Researcher: We have an antibody Fv against a DUF1508 domain-containing protein from Eubacterium. The sequence shown may be only one domain of it.

Target: MGYYFVIQKENRKFFFKLIPGNNGSQEIGASIGYDNYCDCKKALEYFKEYVASRKINQNNLCNTKIENIDGKYIFKYFDQEENLLFQRRKLYGKKIYCKDAIDRIYENINAEIRT

Starting design, VH and VL: VH: DVQLQESGPSLVKPSQTLSLTCSVTGDTNAVPGVSWIRKFPGNRLEYMGYVSREGSTEYNPSLKSRISITRDTSKNQYYLDLNSVTTEDTATYYCANSDYDYWGQGTLVTVSA VL: DIVLTQSPATLSVTPGNSVSLSCRASQSVVNMLHWYQQKSHESPRLLIKAASTRLSGIPSRFSGSGSGTDFTLSINSVETEDFGMYFCQQIFGSHDTFGGGTKLEIK

Structure prediction before any mutation:
């Protein structure tokens, strides 16, 4: 059971998410909300291609920002034009967990898209 | 824990406006918006529309000319107005949160002269 | 509108037997399909979201399957409390639509 991408609808918007295979409710992160499935699907494909293209650079924190919110942490992942592509939505207790999650994104960027 | 409850008149005359209220109690932060759904005699369900807490709306195109869905965030209340009703608008009206895991009990509205 | 066609309209079953309820969409909704149970004088109860994900508190005898245009709700070993109406709903399109329902009744 490995990591997978999935598109889900929440509050009338579509999100692509990266999910560990051991618990479908435990997302690594999610995209911004899209108004329709097609735009979300295109954004997911772009995200996968973009992140895969950055894998060679060895600095997984490039294109990311880790934010401190009252002593807890989330990350945001941007493209070169500063468009927000992907983010952690639940707070982590330690900054290192954001760094670990970013590593999981790179390691699993070729994960299947489940429907 | 979230509860939704519909309220309003049970009888409306043709050509009038049907006005209903959905009151949200409990963990109101778990309800980012409300959808209205109605069930006609004969068990047909129809999505009517949606409003977010921020005021964004979606309407079923079949109702777009006569429906308005609004909210008052200070009261955690959401409102349905359906203009120019006919007897074909007789139905049980429900409100639900945007992900459909919480529903109100429903309120029967009869449109009759 | 995306039309959902549920079949059969009525399904008579002896408790303990298993049944399958069909919902077909007029175009692909991917997996964006929900299943509901509605008993007399109650509001709809969401059973299965996104074709196959059972909500917390729903008995394991309920399961959903399918994708695209063809979807199935299965009930293994029907119990007496399972009788009532079952609806499918798509949330893929520009606005939601519901199927016409299947009535599950005692044989």
């Amino acid at each position: 059971m490995g990591y997978y991408f999935v598109i889900q609808k929440e509050n009338r918007k579509f999100f692509f998410k990266l999910i560990p295979g051991n618990n479908g409710s435990q997302e690594i992160g999610a995209s911004i909300g899209y108004d329709n499935y097609c735009d979300c699907k295109k954004a997911l494909e772009y995200f996968k291609e973009y992140v895969a293209s950055r894998k060679i650079n060895q600095n997984n924190l490039c294109n990311t920002k880790i934010e401190n919110i009252d002593g807890k942490y989330i990350f945001k992942y941007f493209d070169q034009e500063e468009n927000l592509l992907f983010q952690r939505r639940k707070l982590y207790g330690k900054k290192i967990y954001c760094k670990d999650a970013i590593d999981r994104i790179y390691e699993n960027i070729n994960a299947e898209i489940r429907t | 824990d979230v509860q939704l409850q519909e309220s309003g008149p049970s009888l409306v005359k043709p050509s009038q406006t049907l006005s209903l209220t959905c009151s949200v109690t409990g963990d109101t932060n778990a309800v980012p918006g409300v959808s209205w759904i109605r069930k006609f005699p004969g068990n047909r369900l129809e999505y009517m529309g949606y409003v977010s807490r921020e005021g964004s709306t979606e309407y079923n195109p079949s109702l777009k000319s006569r429906i308005s869905i609004t909210r008052d965030t200070s009261k955690n209340q959401y409102y349905l107005d359906l203009n120019s009703v006919t007897t074909e608008d007789t139905a049980t009206y429900y409100c639900a949160n945007s992900d459909y895991d919480y529903w109100g009990q429903g309120t029967l509205v009869t449109v009759s002269a | 509108d995306i039309v959902l066609t549920q079949s059969p309209a009525t399904l008579s079953v002896t408790p303990g037997n298993s049944v399958s309820l069909s919902c077909r969409a007029s175009q692909s909704v991917v997996n964006m399909l929900h299943w509901y149970q509605q008993k007399s004088h109650e509001s709809p109860r969401l059973l299965i979201k996104a074709a196959s994900t059972r909500l917390s508190g729903i008995p394991s005898r309920f399961s959903g399957s399918g994708s695209g245009t063809d979807f199935t709700l299965s009930i293994n070993s029907v119990e007496t409390e399972d009788f009532g109406m079952y609806f499918c709903q798509q949330i893929f399109g520009s606005h939601d639509t519901f199927g016409g329902g299947t009535k599950l009744e005692i044989k």

How does it sit?

Modeller: Every pose here, and every effect on binding, comes from a structure prediction model's assessment of the interface; nothing has been measured. Residues are numbered sequentially along each chain. In the predicted complex, VH covers the target loop residues N11 and R12. VH P32 and S98 lie against N11, while the side chain of VH D99 hydrogen-bonds to its backbone. VH Y47, Y50 and Y100 gather around R12, and VH E58 and VL D96 form salt bridges with it. VL also covers a greasier patch: M32 rests on target I7, F14 and Y37, V30 on Y37 and T115, N31 on T115, and F92 on Y37. The backbone of VL I91 hydrogen-bonds to target K9.

Researcher: The first step pairs P to Y at position 32 of VH, in CDR-H1, with F to Y at position 92 of VL, in CDR-L3. Verdict on the pair?

Modeller: Detrimental, by a large predicted margin, so the starting design remains the working design. P32 had rested on target N11 and F92 on target Y37; with both edits, neither new tyrosine has a reliable placement. Both edits add a polar hydroxyl, but the pair cannot show which one hurts.

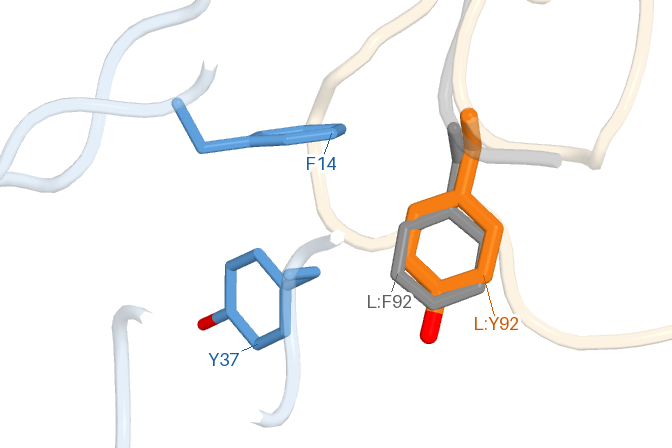
VL F to Y at position 92 near target F14 and Y37, with the old side chain gray, the new one orange, the target's residues blue, and the variant laid onto the earlier design's pose. Here and below, any dashes link polar atoms that lie close in one sampled model; the text goes by what most predictions agree on, which may be fewer bonds.

Researcher: Next, Y to L at position 50 of VH, in CDR-H2, with V to Y at position 30 of VL, in CDR-L1. Does this variant show enhanced affinity over the working design?

Modeller: No, the predicted affinity is greatly diminished, and neither edit is kept. VH Y50 had hydrogen-bonded to target N11 and lain against R12; VL V30 had touched Y37 and T115. The model is unsure where either replacement goes. Leucine cannot replace a side-chain hydrogen bond, which may contribute, though the bulkier tyrosine at VL 30 is an equally open suspect.

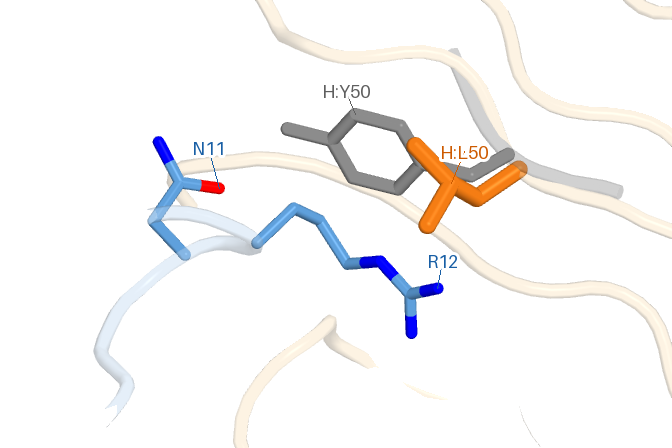
VH Y to L at position 50 near target N11 and R12, laid onto the earlier design's pose.

Researcher: Now V to F at position 30 of VL, by itself. Does it strengthen the binding?

Modeller: No, binding is predicted to get weaker, so valine stays. F30 still reaches target Y37 and T115, as V30 did. Nearby, VL F92 gains contact with target F14, but VL N31 loses T115. Perhaps the larger ring crowds its neighbour; the extra aromatic surface brings no predicted benefit.

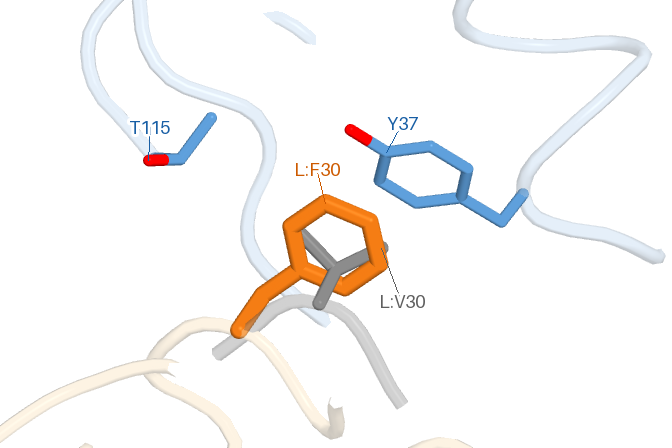
VL V to F at position 30 beside target Y37 and T115.

Researcher: P to Y at position 32 of VH, this time alone. Weaker or stronger?

Modeller: Much weaker, by prediction, and proline is retained. P32 sits on target N11, whereas Y32 has no dependable pose. Tyrosine is far larger than proline, so fit is a plausible problem. This edit alone is enough to spoil the starting interface, whatever F to Y at VL 92 added in the first step.

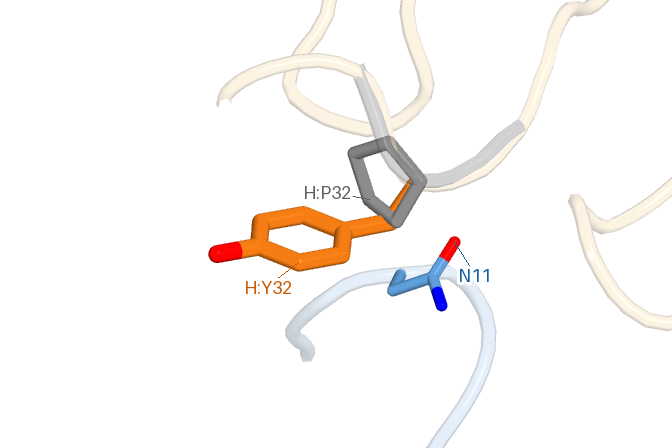
VH P to Y at position 32 near target N11, laid onto the earlier design's pose.

Researcher: The next step puts P to T at position 32 of VH together with Y to L at position 50 of VH. Verdict?

Modeller: Detrimental, again with a large predicted loss; the working design is unchanged. P32's contact with target N11 and Y50's contacts with N11 and R12 give way to side chains the model cannot place with confidence. Leucine again lacks tyrosine's hydrogen-bonding group, but the threonine edit may share the blame.

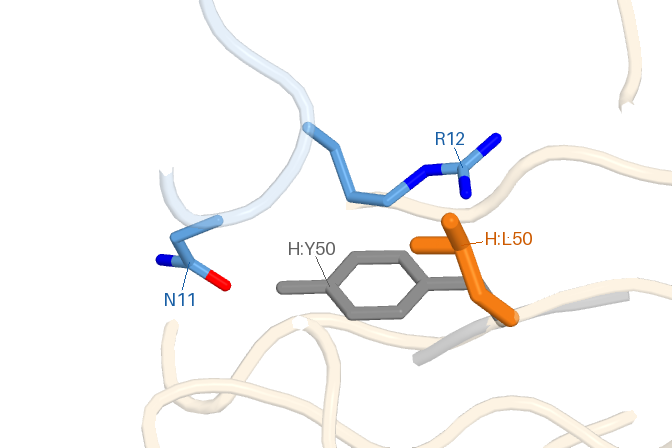
VH Y to L at position 50 near target N11 and R12, laid onto the earlier design's pose.

Researcher: S to Q at position 98 of VH, in CDR-H3. Does it show enhanced affinity over the working design?

Modeller: No, it is predicted to be far diminished, so serine remains. S98 hydrogen-bonds to target N11 and also touches R12. Glutamine is polar too, yet its position is unresolved. Since polarity is kept, the added length is the likelier difficulty.

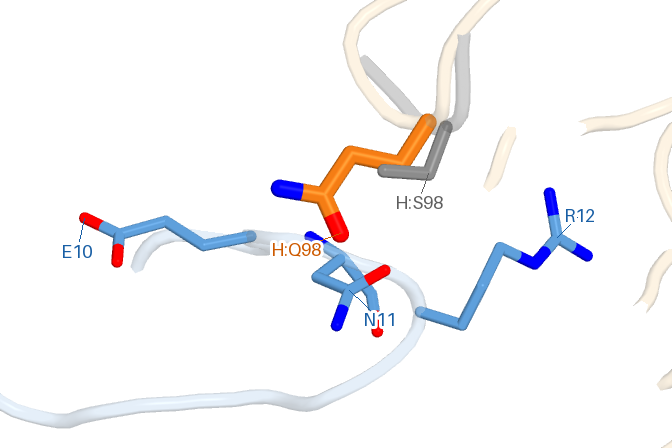
VH S to Q at position 98 near target E10, N11 and R12, laid onto the earlier design's pose.

Researcher: P to Y at position 32 of VH returns, now with M to F at position 32 of VL, in CDR-L1. Does the pair strengthen binding?

Modeller: Yes, it is predicted to strengthen binding, and both edits enter the working design. VH Y32 now rests on target N11, as proline did. VL M32 had touched I7, F14 and Y37; F32 keeps those and adds Q8 and K9. VH Y50 loses its hydrogen bond to N11 but stays on R12. An aromatic ring suits this largely hydrophobic patch, a likely source of the gain. VL F32 has not been tried alone, however, so the credit belongs to the pair.

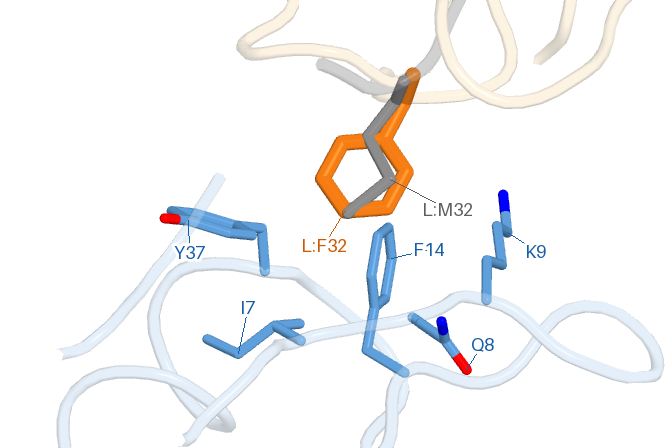
VL M to F at position 32 among target I7, Q8, K9, F14 and Y37.

Researcher: L to M at position 55 of VL, in CDR-L2. Weaker or stronger?

Modeller: Neither, by prediction, so leucine stays. Neither side chain keeps a steady contact with the target. Swapping one hydrophobic residue for another away from the interface would be expected to matter little.

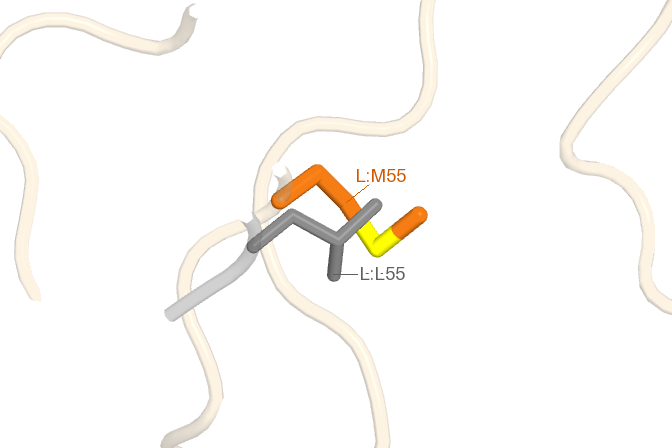
VL L to M at position 55, with no target residue close enough to be drawn.

Researcher: D to E at position 101 of VH, in CDR-H3. Verdict?

Modeller: Beneficial, according to the prediction, and glutamate joins the working design. Neither D101 nor E101 has a steady contact with the target. Elsewhere, VH E58 now lies against target R12 as well as pairing with its charge. The edit keeps the negative charge and lengthens the side chain, but the contacts do not explain how that helps.

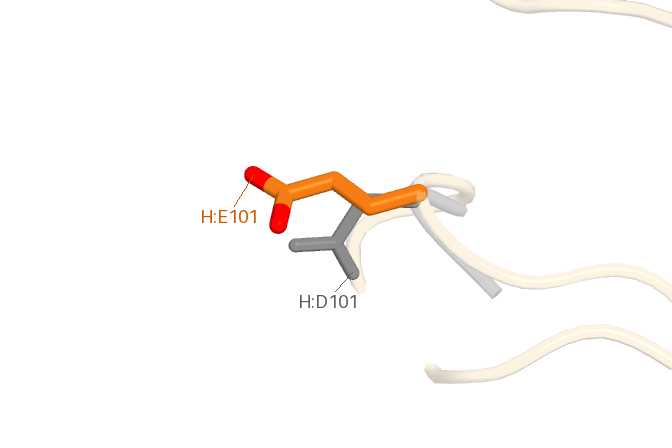
VH D to E at position 101, with no target residue close enough to be drawn.

Researcher: Y to L at position 50 of VH comes back, joined by F to H at position 32 of VL. Enhanced affinity over the working design?

Modeller: No, greatly diminished in the prediction; both edits are dropped. Y50 had covered target R12, and F32 had spanned I7, Q8, K9, F14 and Y37. Neither replacement settles into a trusted position. Histidine is more polar than phenylalanine and may suit the greasy patch less well, but the leucine edit prevents a clean reading.

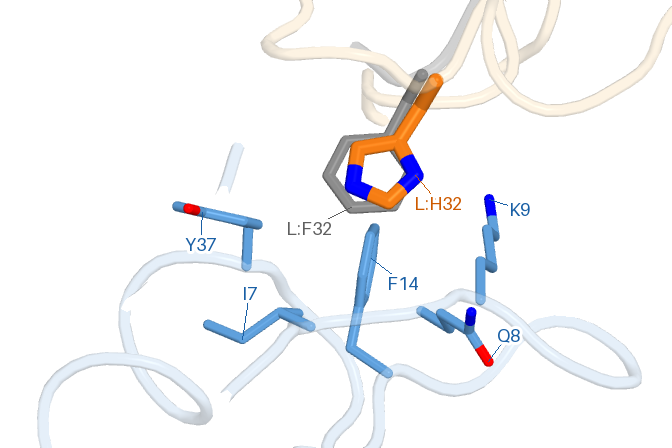
VL F to H at position 32 near target I7, Q8, K9, F14 and Y37.

Researcher: F to Y at position 92 of VL, now alone. Does it strengthen binding?

Modeller: No, binding is predicted to stay about the same, and phenylalanine is kept. Both side chains rest on target Y37. VH Y47 gains a hydrogen bond to R12, without a clear overall benefit. Since the aromatic ring is preserved, the small change in outcome is unsurprising.

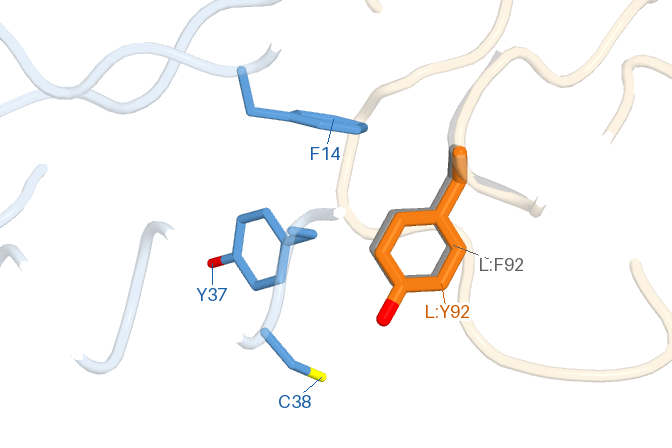
VL F to Y at position 92 near target F14, Y37 and C38.

Researcher: V to A at position 30 and N to Y at position 31, both in CDR-L1 of VL. Weaker or stronger?

Modeller: Much weaker, by prediction, so V30 and N31 stay. V30 had touched target Y37 and T115; A30 only grazes Y37. N31 had lain on T115, and Y31 keeps that while adding I7, including a hydrogen bond to its backbone. Alanine's smaller surface could explain part of the loss, but the two edits are not separated.

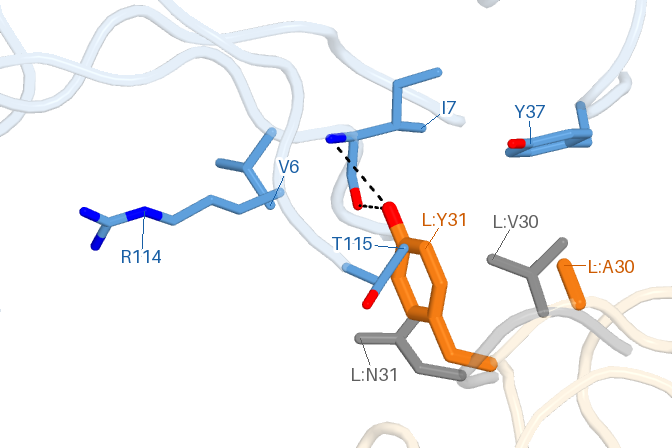
VL V to A at position 30 and N to Y at position 31 near target V6, I7, Y37, R114 and T115.

Researcher: D to K at position 96 of VL, in CDR-L3. Verdict?

Modeller: Detrimental, and strongly so in the prediction; aspartate stays. D96 forms a salt bridge with target R12, whereas K96 has no clear placement. Lysine puts a positive charge where a negative one had faced arginine, so repulsion is a natural explanation.

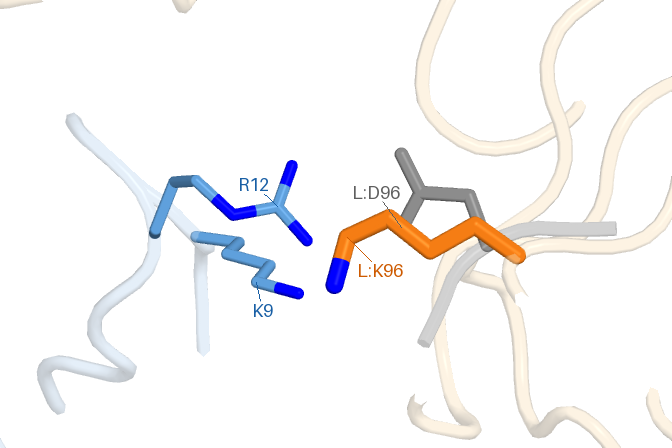
VL D to K at position 96 near target K9 and R12, laid onto the earlier design's pose.

Researcher: S to T at position 35 of VH, in CDR-H1, with G to T at position 93 of VL, in CDR-L3. Enhanced affinity over the working design?

Modeller: Yes, enhanced in the prediction, and both edits are carried forward. VH T35 touches target R12 only lightly, as S35 did. VL G93 had no steady contact; T93 makes a slight one with K9. Around R12, VH Y47 and the backbone of VL S94 gain hydrogen bonds, while VH Y100 loses one. The rearrangement may favour binding, but which threonine drives it is unknown.

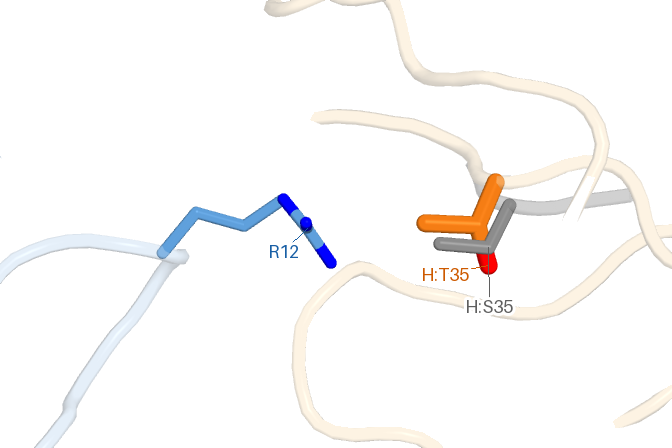
VH S to T at position 35 near target R12.

Researcher: Y to Q at position 50 of VH with F to Y at position 32 of VL. Does the pair strengthen binding?

Modeller: No, binding is predicted to get much weaker, and neither edit is kept. Y50's contact with target R12 and F32's broad contact with I7, Q8, K9, F14 and Y37 both lose their definition. Glutamine gives up an aromatic ring, while the tyrosine adds a hydroxyl in a mostly hydrophobic area; either could matter.

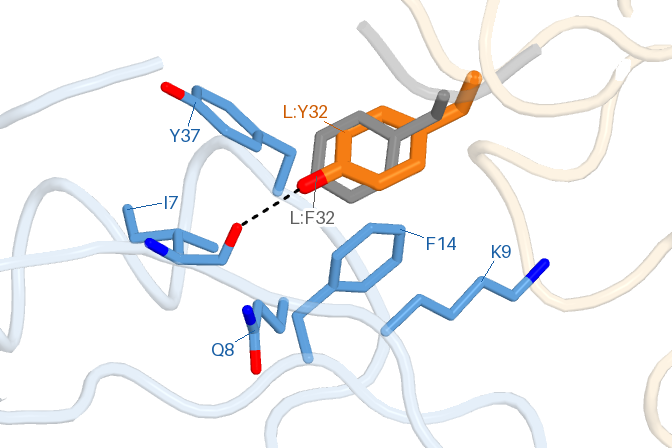
VL F to Y at position 32 near target I7, Q8, K9, F14 and Y37.

Researcher: Y to G at position 32 and S to W at position 98, both in VH. Weaker or stronger?

Modeller: Much weaker, as predicted, so Y32 and S98 remain. Y32 had rested on target N11, which G32 scarcely reaches. S98's hydrogen bond to N11 is replaced by W98's contact with E10 and N11. VH Y50 and the backbone of VL T93 gain hydrogen bonds, to N11 and K9, but VH D99 loses its own to N11. Bulky tryptophan may disturb this polar corner, though losing Y32 may also count.

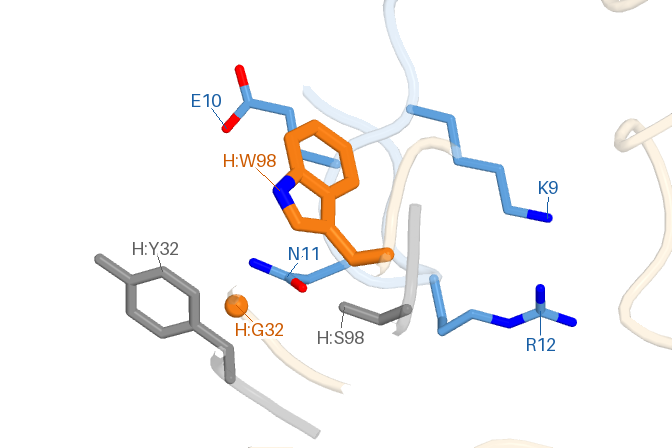
VH Y to G at position 32 and S to W at position 98 near target K9, E10, N11 and R12.

Researcher: Y to S at position 50 with Y to D at position 100, both in VH. Verdict?

Modeller: Detrimental, by prediction, and both tyrosines stay. S50 still lies against target R12 and even hydrogen-bonds to it, where Y50 made contact only. Y100 had brushed R12; D100 has no steady contact. Serine's smaller surface may cost more than its hydrogen bond returns, but the aspartate edit clouds that inference.

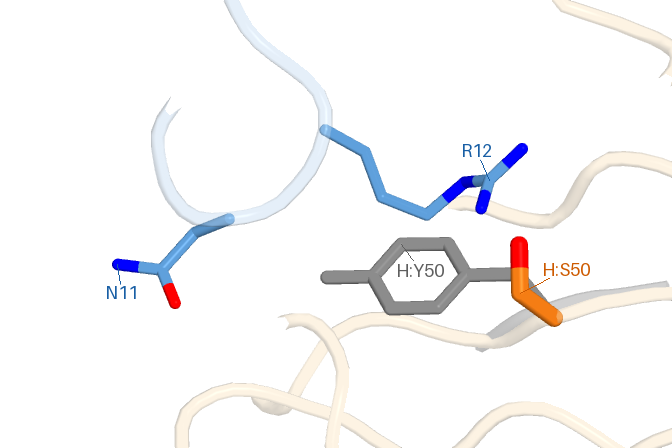
VH Y to S at position 50 near target N11 and R12.

Researcher: D to Y at position 99 of VH, in CDR-H3. Enhanced affinity over the working design?

Modeller: No, diminished in the prediction, so D99 is retained. Its side chain hydrogen-bonds to the backbone of target N11. Y99 instead lies against E10 and N11. The larger aromatic surface apparently does not repay the lost polar contact.

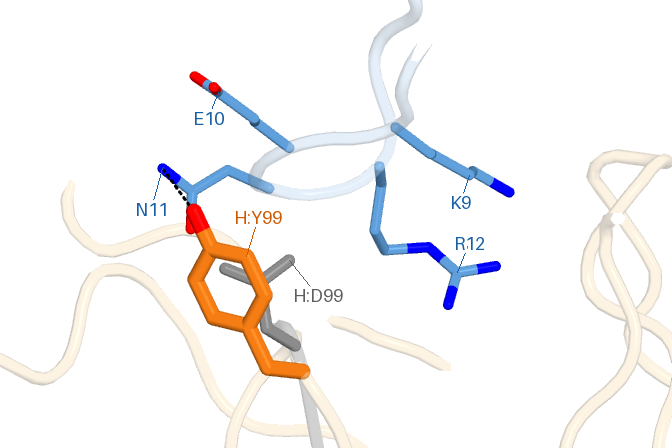
VH D to Y at position 99 near target K9, E10, N11 and R12.

Researcher: Which design stands as the overall best?

Modeller: The one carrying P to Y at 32, S to T at 35 and D to E at 101 in VH, with M to F at 32 and G to T at 93 in VL. It is predicted to bind far better than the start, with a confidently modelled interface.

Final design, VH and VL: VH: DVQLQESGPSLVKPSQTLSLTCSVTGDTNAVYGVTWIRKFPGNRLEYMGYVSREGSTEYNPSLKSRISITRDTSKNQYYLDLNSVTTEDTATYYCANSDYEYWGQGTLVTVSA VL: DIVLTQSPATLSVTPGNSVSLSCRASQSVVNFLHWYQQKSHESPRLLIKAASTRLSGIPSRFSGSGSGTDFTLSINSVETEDFGMYFCQQIFTSHDTFGGGTKLEIK

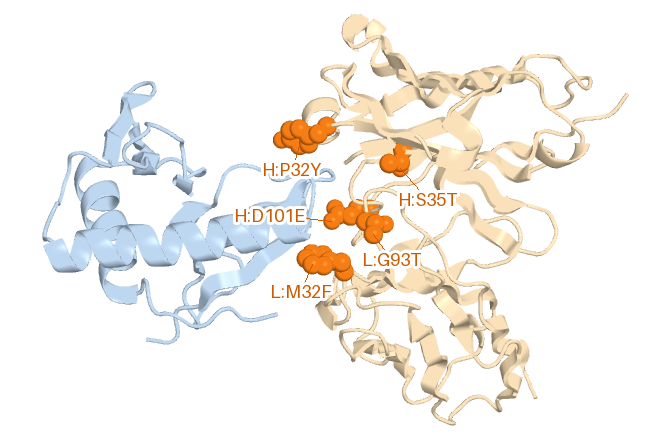
The whole final complex, with the target pale blue, the binder pale orange, and the side chains that differ from the start as orange spheres.

Researcher: What does this target want from a binder?

Modeller: The predictions favor negative charge facing target R12, from VL D96 and VH E58; reversing the charge at VL 96 is the clearest thing to avoid. Beside R12, they favor keeping tyrosine at VH 50: leucine, glutamine and serine all accompany losses, though always with a second edit. At target N11, they favor a small polar serine at VH 98 and an aspartate at VH 99, over larger replacements.

Across target I7, F14 and Y37, they favor phenylalanine at VL 32, with the caution that it was never isolated. An aromatic residue also serves at VL 92, where phenylalanine and tyrosine come out alike in the working design. Valine is the best choice seen at VL 30: phenylalanine alone is worse, and alanine and tyrosine appear only in losing pairs.

Context matters too. Tyrosine at VH 32 fails alone in the starting design yet belongs to the winning pair with VL F32, so it should be judged with its partners. The gain from glutamate at VH 101 is a reminder that a residue without steady target contact can still shift the prediction, for reasons the contacts leave open.